The target is 30S ribosomal protein S30 from Chitinophagaceae, possibly just one domain of it: MNVERNYGGMKLDIQTTEVKTNDYLEQKIHNLIKKLQIFRPDISWMDIYLKSNDDAARPRTVVVRLGIPGGDFHATDTGERWKMILKNVEKRLIRQIEKKRTLLLKMAS

The starting binder is a nanobody, numbered sequentially along its chain: DVQLVESGGGLVQPGGSLRLSCAASGRTFSSLAMGWFRQAPGKAREFVVAISSGGGIFDAVSLEGRFTISRDNAKNTVYLQINSLRPEDTAVYYCASASAGFLLGLLFAEAYDYWGQGTLVTVSS

All structures and binding effects here are computed predictions, not experimental findings.

## Candidate 1

Mutating the binder's CDR3 phenylalanine 108 to tyrosine keeps predicted affinity about the same. Phe108 packs against target Val3, Arg5 and Tyr7. Tyrosine keeps Arg5, trades the other two for Leu12, and hydrogen-bonds to that residue's backbone. This looks like an even exchange, and the starting design remains the reference for comparison.

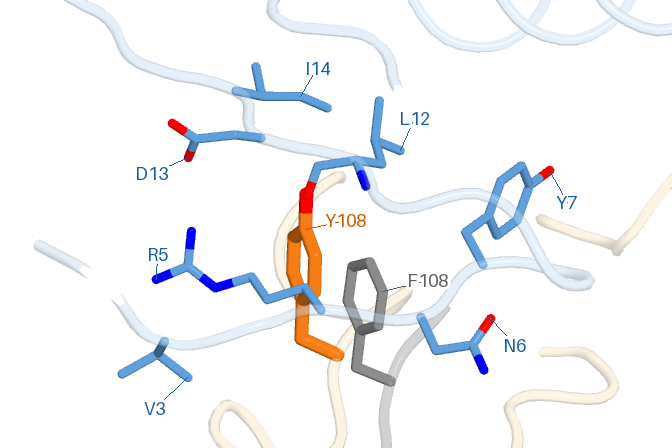
Phenylalanine 108 (gray) to tyrosine (orange), with target residues including Arg5, Tyr7 and Leu12 in blue. Here and below, any dashes link polar atoms that lie close in one sampled model; some don't hold up in repeat predictions, and the text doesn't count them.

## Candidate 2

Phenylalanine 58 to tyrosine in CDR2 and glycine 105 to asparagine in CDR3 together shift predicted binding favorably. Tyr58 keeps the ring's packing on target Gln27 and His30, adds Glu26, and hydrogen-bonds to Asp23 and Gln27. Asn105 hydrogen-bonds to target Arg5, where glycine had no steady contact. Either polar addition could be helping, and the pair becomes the reference.

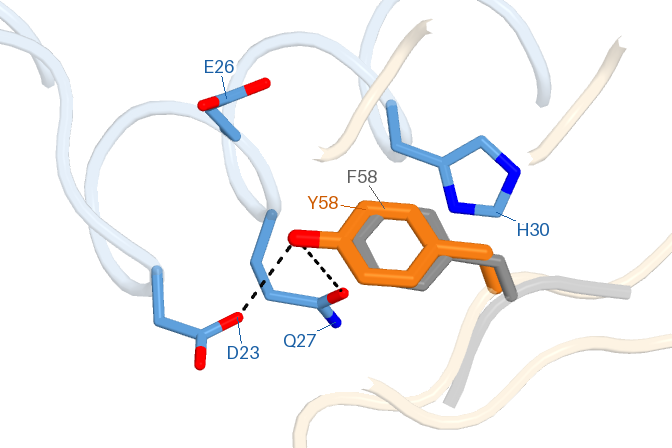
Phenylalanine 58 to tyrosine, with target Asp23, Glu26, Gln27 and His30.

## Candidate 3

Aspartate 59 to glutamine in CDR2 with leucine 104 to isoleucine in CDR3 is predicted to bind far more weakly than the reference. The model cannot place this binder reliably. In the reference, Asp59 forms a salt bridge with target Lys34, which neutral glutamine cannot match. Leu104 lies against target Ile14, Glu26, Ile29 and His30, where isoleucine's earlier branch may fit poorly. Either could be responsible.

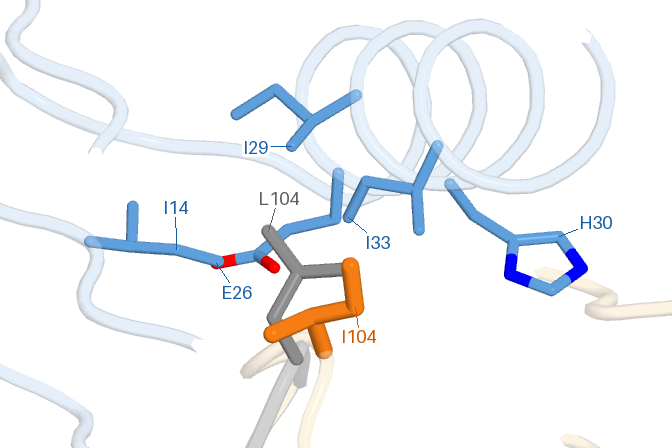
Leucine 104 to isoleucine, with target Ile14, Glu26, Ile29 and His30.

## Candidate 4

For tyrosine 58 to phenylalanine plus leucine 104 to isoleucine, we'd expect much weaker binding than the reference's. Again no dependable pose emerges. Phenylalanine lacks the hydroxyl for hydrogen bonding to target Asp23 and Gln27, but the starting design docked without it. That makes Ile104 the likelier suspect, though it is not tested alone.

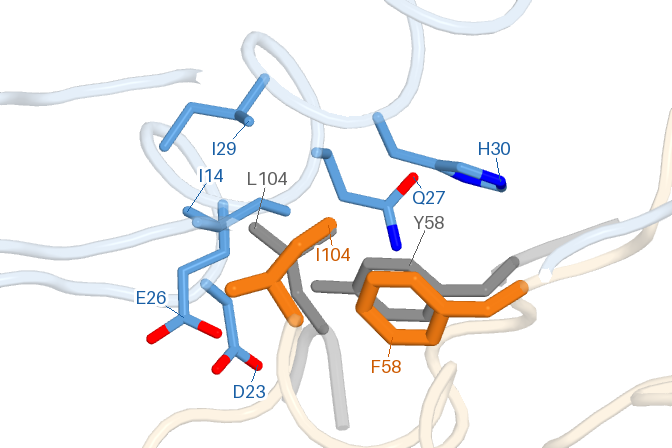
Leucine 104 to isoleucine and tyrosine 58 to phenylalanine, with target Ile14, Asp23, Gln27 and Ile29.

## Candidate 5

Introducing serine 52 to tyrosine into CDR2 sharply lowers predicted affinity. Ser52 hydrogen-bonds to target Asp23, whereas tyrosine only grazes it. The binder's Tyr58 also loses its bond to target Gln27. The bulky ring probably disturbs a polar network that a small side chain fits into.

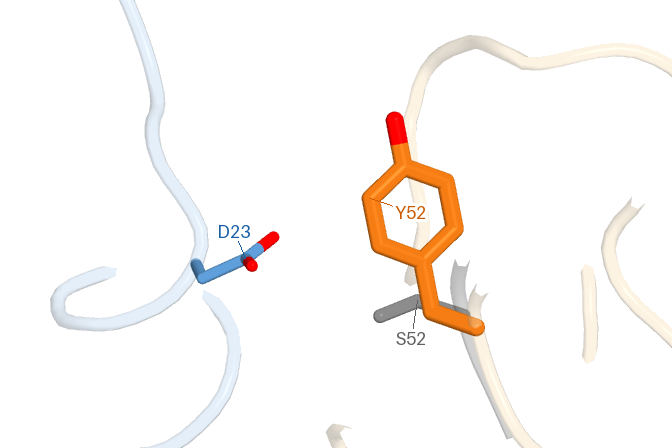
Serine 52 to tyrosine, with target Asp23.

## Candidate 6

Phenylalanine 102 to isoleucine with leucine 104 to methionine, both in CDR3, shifts modelled binding unfavorably. Phe102 brushes target Thr21 and Glu26, while isoleucine makes no lasting contact. Met104 keeps leucine's backbone hydrogen bond to target Glu26 and most of its packing, but swaps His30 for Thr21. Hydrophobicity alone does not seem sufficient here, though the two effects cannot be separated.

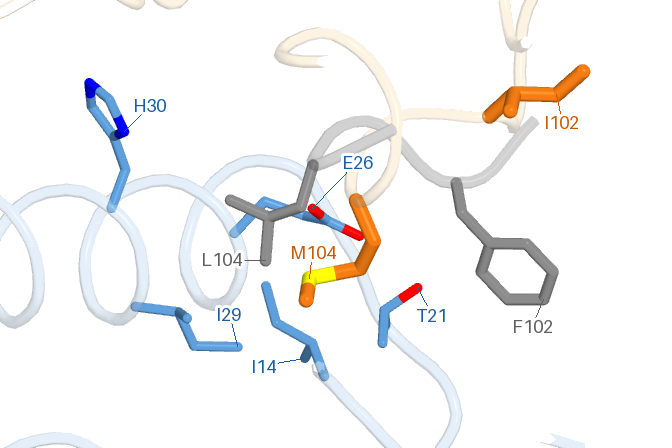
Leucine 104 to methionine and phenylalanine 102 to isoleucine, with target Ile14, Thr21, Glu26 and His30.

## Candidate 7

The prediction for isoleucine 57 to threonine with aspartate 59 to histidine, both in CDR2, falls far below the reference. No convincing complex is found. Ile57 hydrogen-bonds to target Gln27 through its backbone, which threonine could in principle do too. Histidine removes the negative charge facing target Lys34, a plausible but unproven cause.

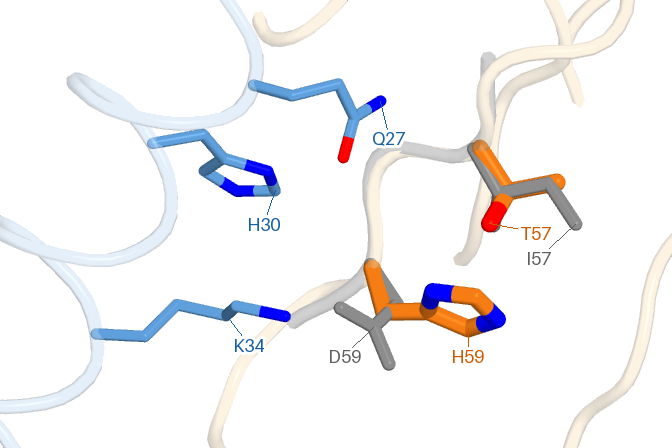
Aspartate 59 to histidine and isoleucine 57 to threonine, with target Gln27, His30 and Lys34.

## Candidate 8

With isoleucine 57 to methionine and phenylalanine 108 to aspartate, we'd expect binding to be far weaker. The binder's placement becomes uncertain. The reference's Phe108 covers target Arg5, Asn6, Tyr7 and Leu12. Aspartate might complement the arginine's charge, but it cannot supply that broad packing surface. Met57 may also contribute.

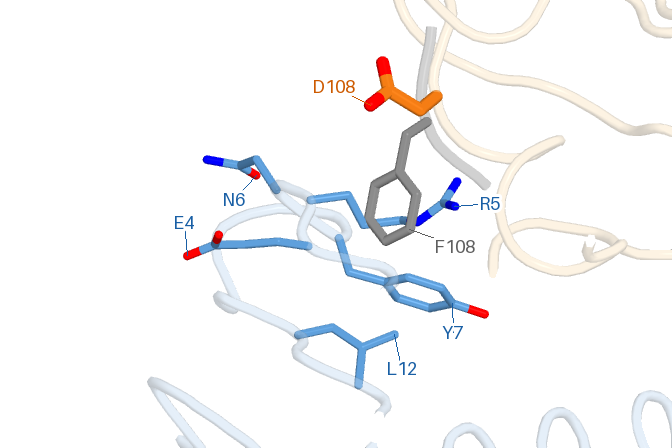
Phenylalanine 108 to aspartate, with target Arg5, Asn6, Tyr7 and Leu12.

## Candidate 9

Leucine 103 to phenylalanine and asparagine 105 to glycine in CDR3 leave predicted affinity roughly unchanged. Leu103 packs on target Asp23 and Glu26, with a backbone hydrogen bond to the latter. Phenylalanine gives up Asp23 and that bond, and packs on target Ile14, Thr16, Thr21, Leu25, Glu26 and Ile29.

The binder's Tyr58 gains a hydrogen bond to target Glu26. Meanwhile Gly105 loses the bond to target Arg5, Leu104 leaves target His30, and Phe108 leaves target Asn6. Gains and losses apparently cancel, so the reference stays.

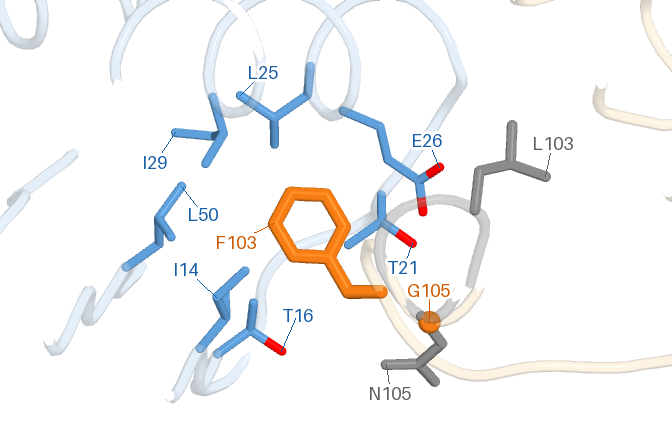
Leucine 103 to phenylalanine and asparagine 105 to glycine, with the old binder laid onto the new pose near target Ile14, Leu25 and Ile29.

## Candidate 10

Isoleucine 57 to aspartate with leucine 104 to tyrosine shifts predicted binding very unfavorably. There is no trustworthy pose to inspect. Aspartate adds negative charge near a target helix already carrying Asp23 and Glu26. Tyrosine may be too large for leucine's place against target Ile14 and Ile29.

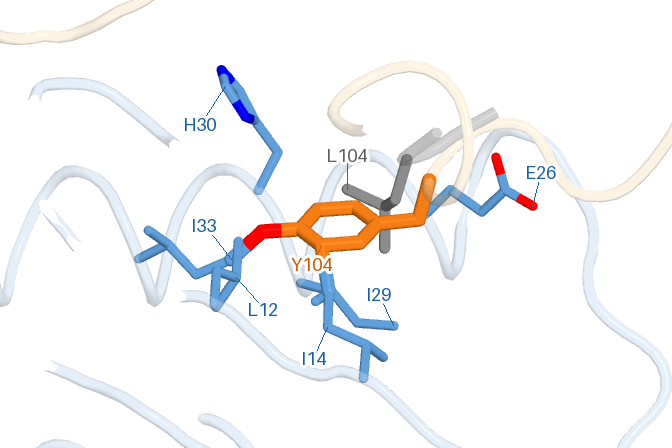
Leucine 104 to tyrosine, with target Ile14, Glu26, Ile29 and His30.

## Candidate 11

Serine 53 to proline in CDR2 comes out above the reference in predicted binding. Neither residue steadily touches the target, so contacts do not explain the gain. Proline restricts the backbone and may hold the loop in a useful shape. This candidate becomes the reference.

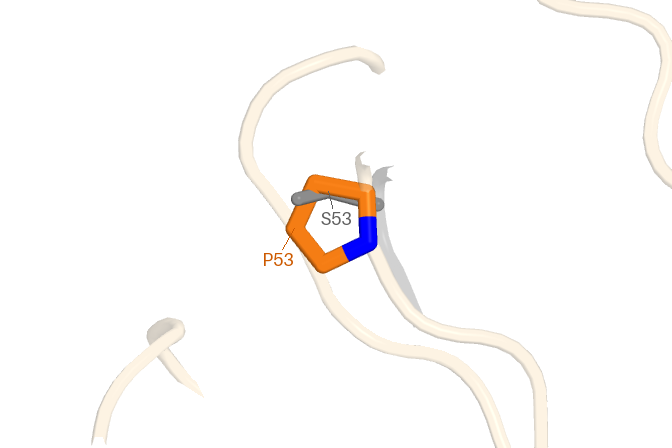
Serine 53 to proline, with no target residue close enough to draw.

## Candidate 12

For glycine 56 to serine in CDR2 plus alanine 109 to glutamate in CDR3, we'd expect stronger binding than the reference's. Gly56 only skims target Asp23 and Gln27. Serine hydrogen-bonds to Asp23, while the binder's Ser52 stops doing so. Position 109 has no steady contact before or after.

Elsewhere, Asn105 recovers its bond to target Arg5, absent from the reference's model, while Tyr58 and Phe102 lose packing on target Glu26 and Met1, respectively. Ser56 offers the more visible explanation, but neither mutation is tested alone. Both join the reference.

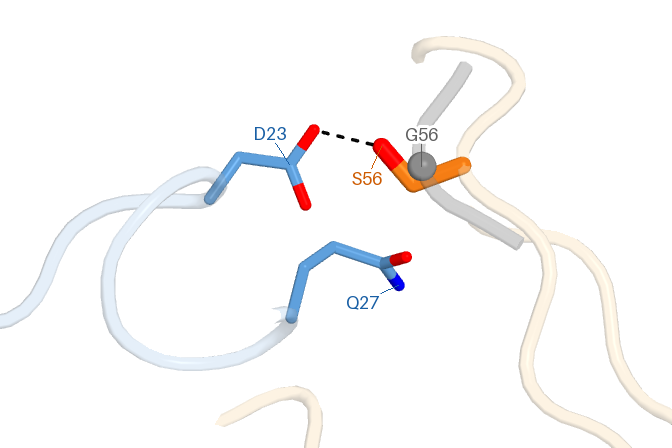
Glycine 56 to serine, with target Asp23 and Gln27.

## Candidate 13

Introducing tyrosine 58 to arginine in CDR2 and leucine 107 to tryptophan in CDR3 greatly lowers predicted affinity. The model finds no reliable docking. Arginine removes a ring that rests on target Gln27 and His30, while tryptophan may crowd leucine's spot against target Tyr7 and His30. Both alter the packing around the same histidine.

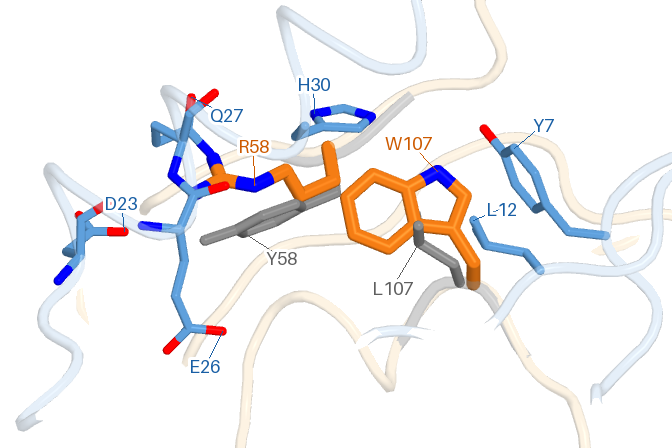
Leucine 107 to tryptophan and tyrosine 58 to arginine, laid onto the earlier design's pose near target Tyr7, Gln27 and His30.

## Candidate 14

Leucine 107 to aspartate with phenylalanine 108 to glutamine moves predicted binding far in the unfavorable direction. No arrangement is modelled with confidence. In the reference, these neighbors cover target Arg5, Asn6, Tyr7, Leu12 and His30. Making both polar probably removes a hydrophobic patch and makes the loop costlier to bury.

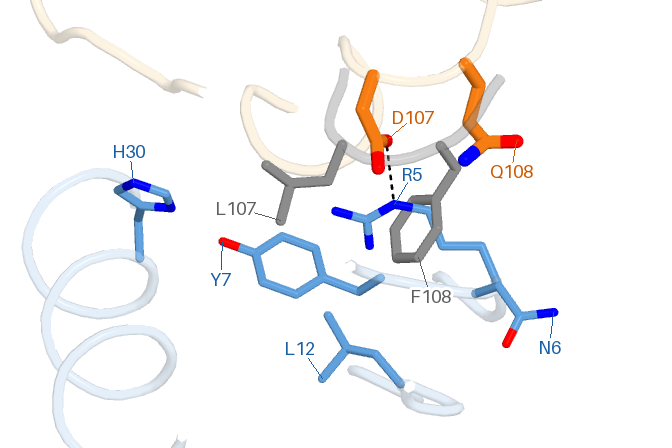
Phenylalanine 108 to glutamine and leucine 107 to aspartate, with target Arg5, Tyr7, Leu12 and His30.

## Candidate 15

Serine 56 to alanine with phenylalanine 108 to leucine is predicted to fall far short of the reference. Ala56 packs on target Asp23 and Gln27 but has no hydroxyl, and Ser52 takes back the Asp23 hydrogen bond. Leu108 keeps target Arg5 while losing Asn6 and Leu12.

The binder's Tyr58 gains packing on target Glu26 but loses its Gln27 bond, and Phe102 leaves target Ile14 and Thr21. With both loops affected, neither mutation can be singled out.

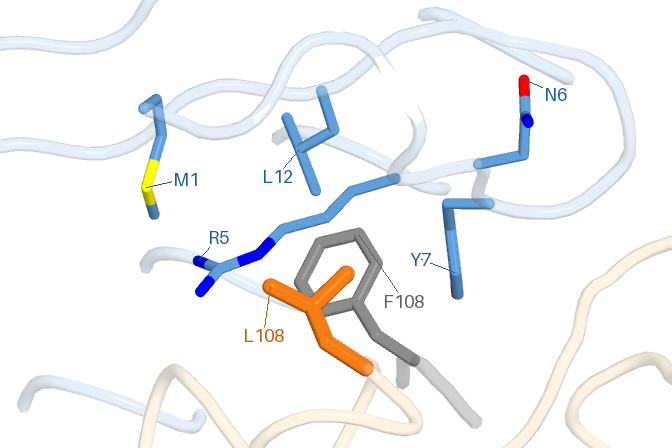
Phenylalanine 108 to leucine, with target Arg5, Asn6, Tyr7 and Leu12.

## Candidate 16

For leucine 104 to tyrosine alone, we'd expect far weaker binding than the reference's. Tyrosine still touches target Ile14 and Glu26 and adds Thr21, but loses Ile29, His30 and the backbone bond to Glu26. The binder's Ser52, Tyr58 and Phe102 contacts shift as in candidate 15. The ring probably cannot sit where leucine does, which could also account for candidate 10.

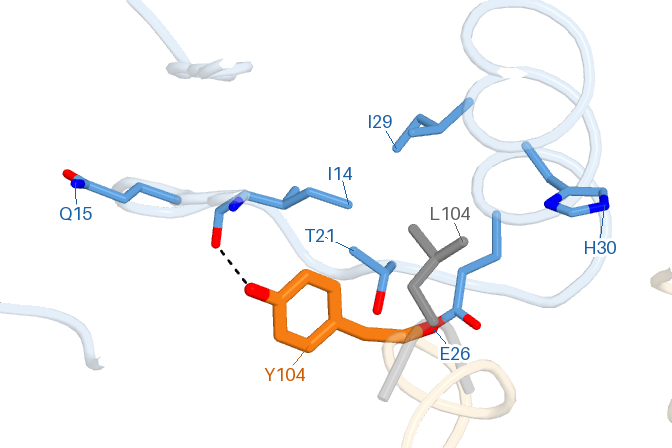
Leucine 104 to tyrosine, with target Ile14, Thr21, Glu26, Ile29 and His30.

## Candidate 17

Mutating phenylalanine 102 to leucine lowers predicted affinity steeply. In this reference, Phe102 packs on target Ile14, Thr21 and Glu26. Leucine keeps the last two but misses Ile14, while the binder's Ser56 gains packing on target Gln27. The contact change is modest for such a drop, but the ring's reach may matter, consistent with isoleucine's lack of contact in candidate 6.

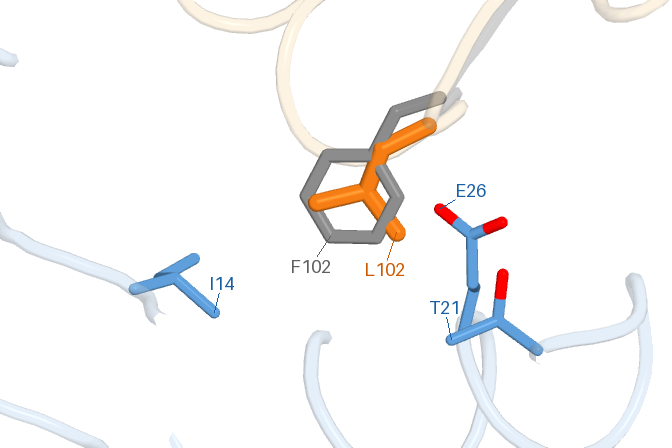
Phenylalanine 102 to leucine, with target Ile14, Thr21 and Glu26.

## What the predictions favor

The best design is candidate 12, carrying Pro53, Ser56, Tyr58, Asn105 and Glu109. It is predicted to bind far better than the start, with moderate confidence in the interface: DVQLVESGGGLVQPGGSLRLSCAASGRTFSSLAMGWFRQAPGKAREFVVAISPGGSIYDAVSLEGRFTISRDNAKNTVYLQINSLRPEDTAVYYCASASAGFLLNLLFEEAYDYWGQGTLVTVSS

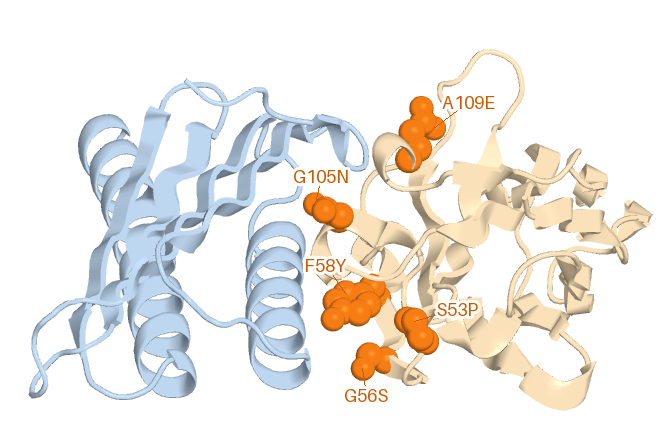
The final complex, with the target pale blue, the binder pale orange and side chains that differ from the start as orange spheres.

Against the target helix, the predictions favor small hydroxyl side chains at binder positions 52 and 56 near Asp23, tyrosine at 58 to both pack and hydrogen-bond, and aspartate at 59 opposite Lys34. Proline is favored at 53 without touching the target. Framework Phe47 and Val61 also pack against the target, but are never varied.

In CDR3, they favor phenylalanine at 102 and leucine at 104 around target Ile14, Glu26 and Ile29, with binder positions 103 and 104 bonding to Glu26 through their backbones. Leucine at 107 and an aromatic ring at 108 cover the target strand around Arg5 and Tyr7, with Asn105 adding a hydrogen bond.

The clearest things to avoid are tyrosine at 52 or 104 and leucine at 102, each unfavorable alone. Paired mutations also argue, less directly, against removing the charge at 59, making 107 and 108 polar, or substituting other hydrophobic residues for Leu104.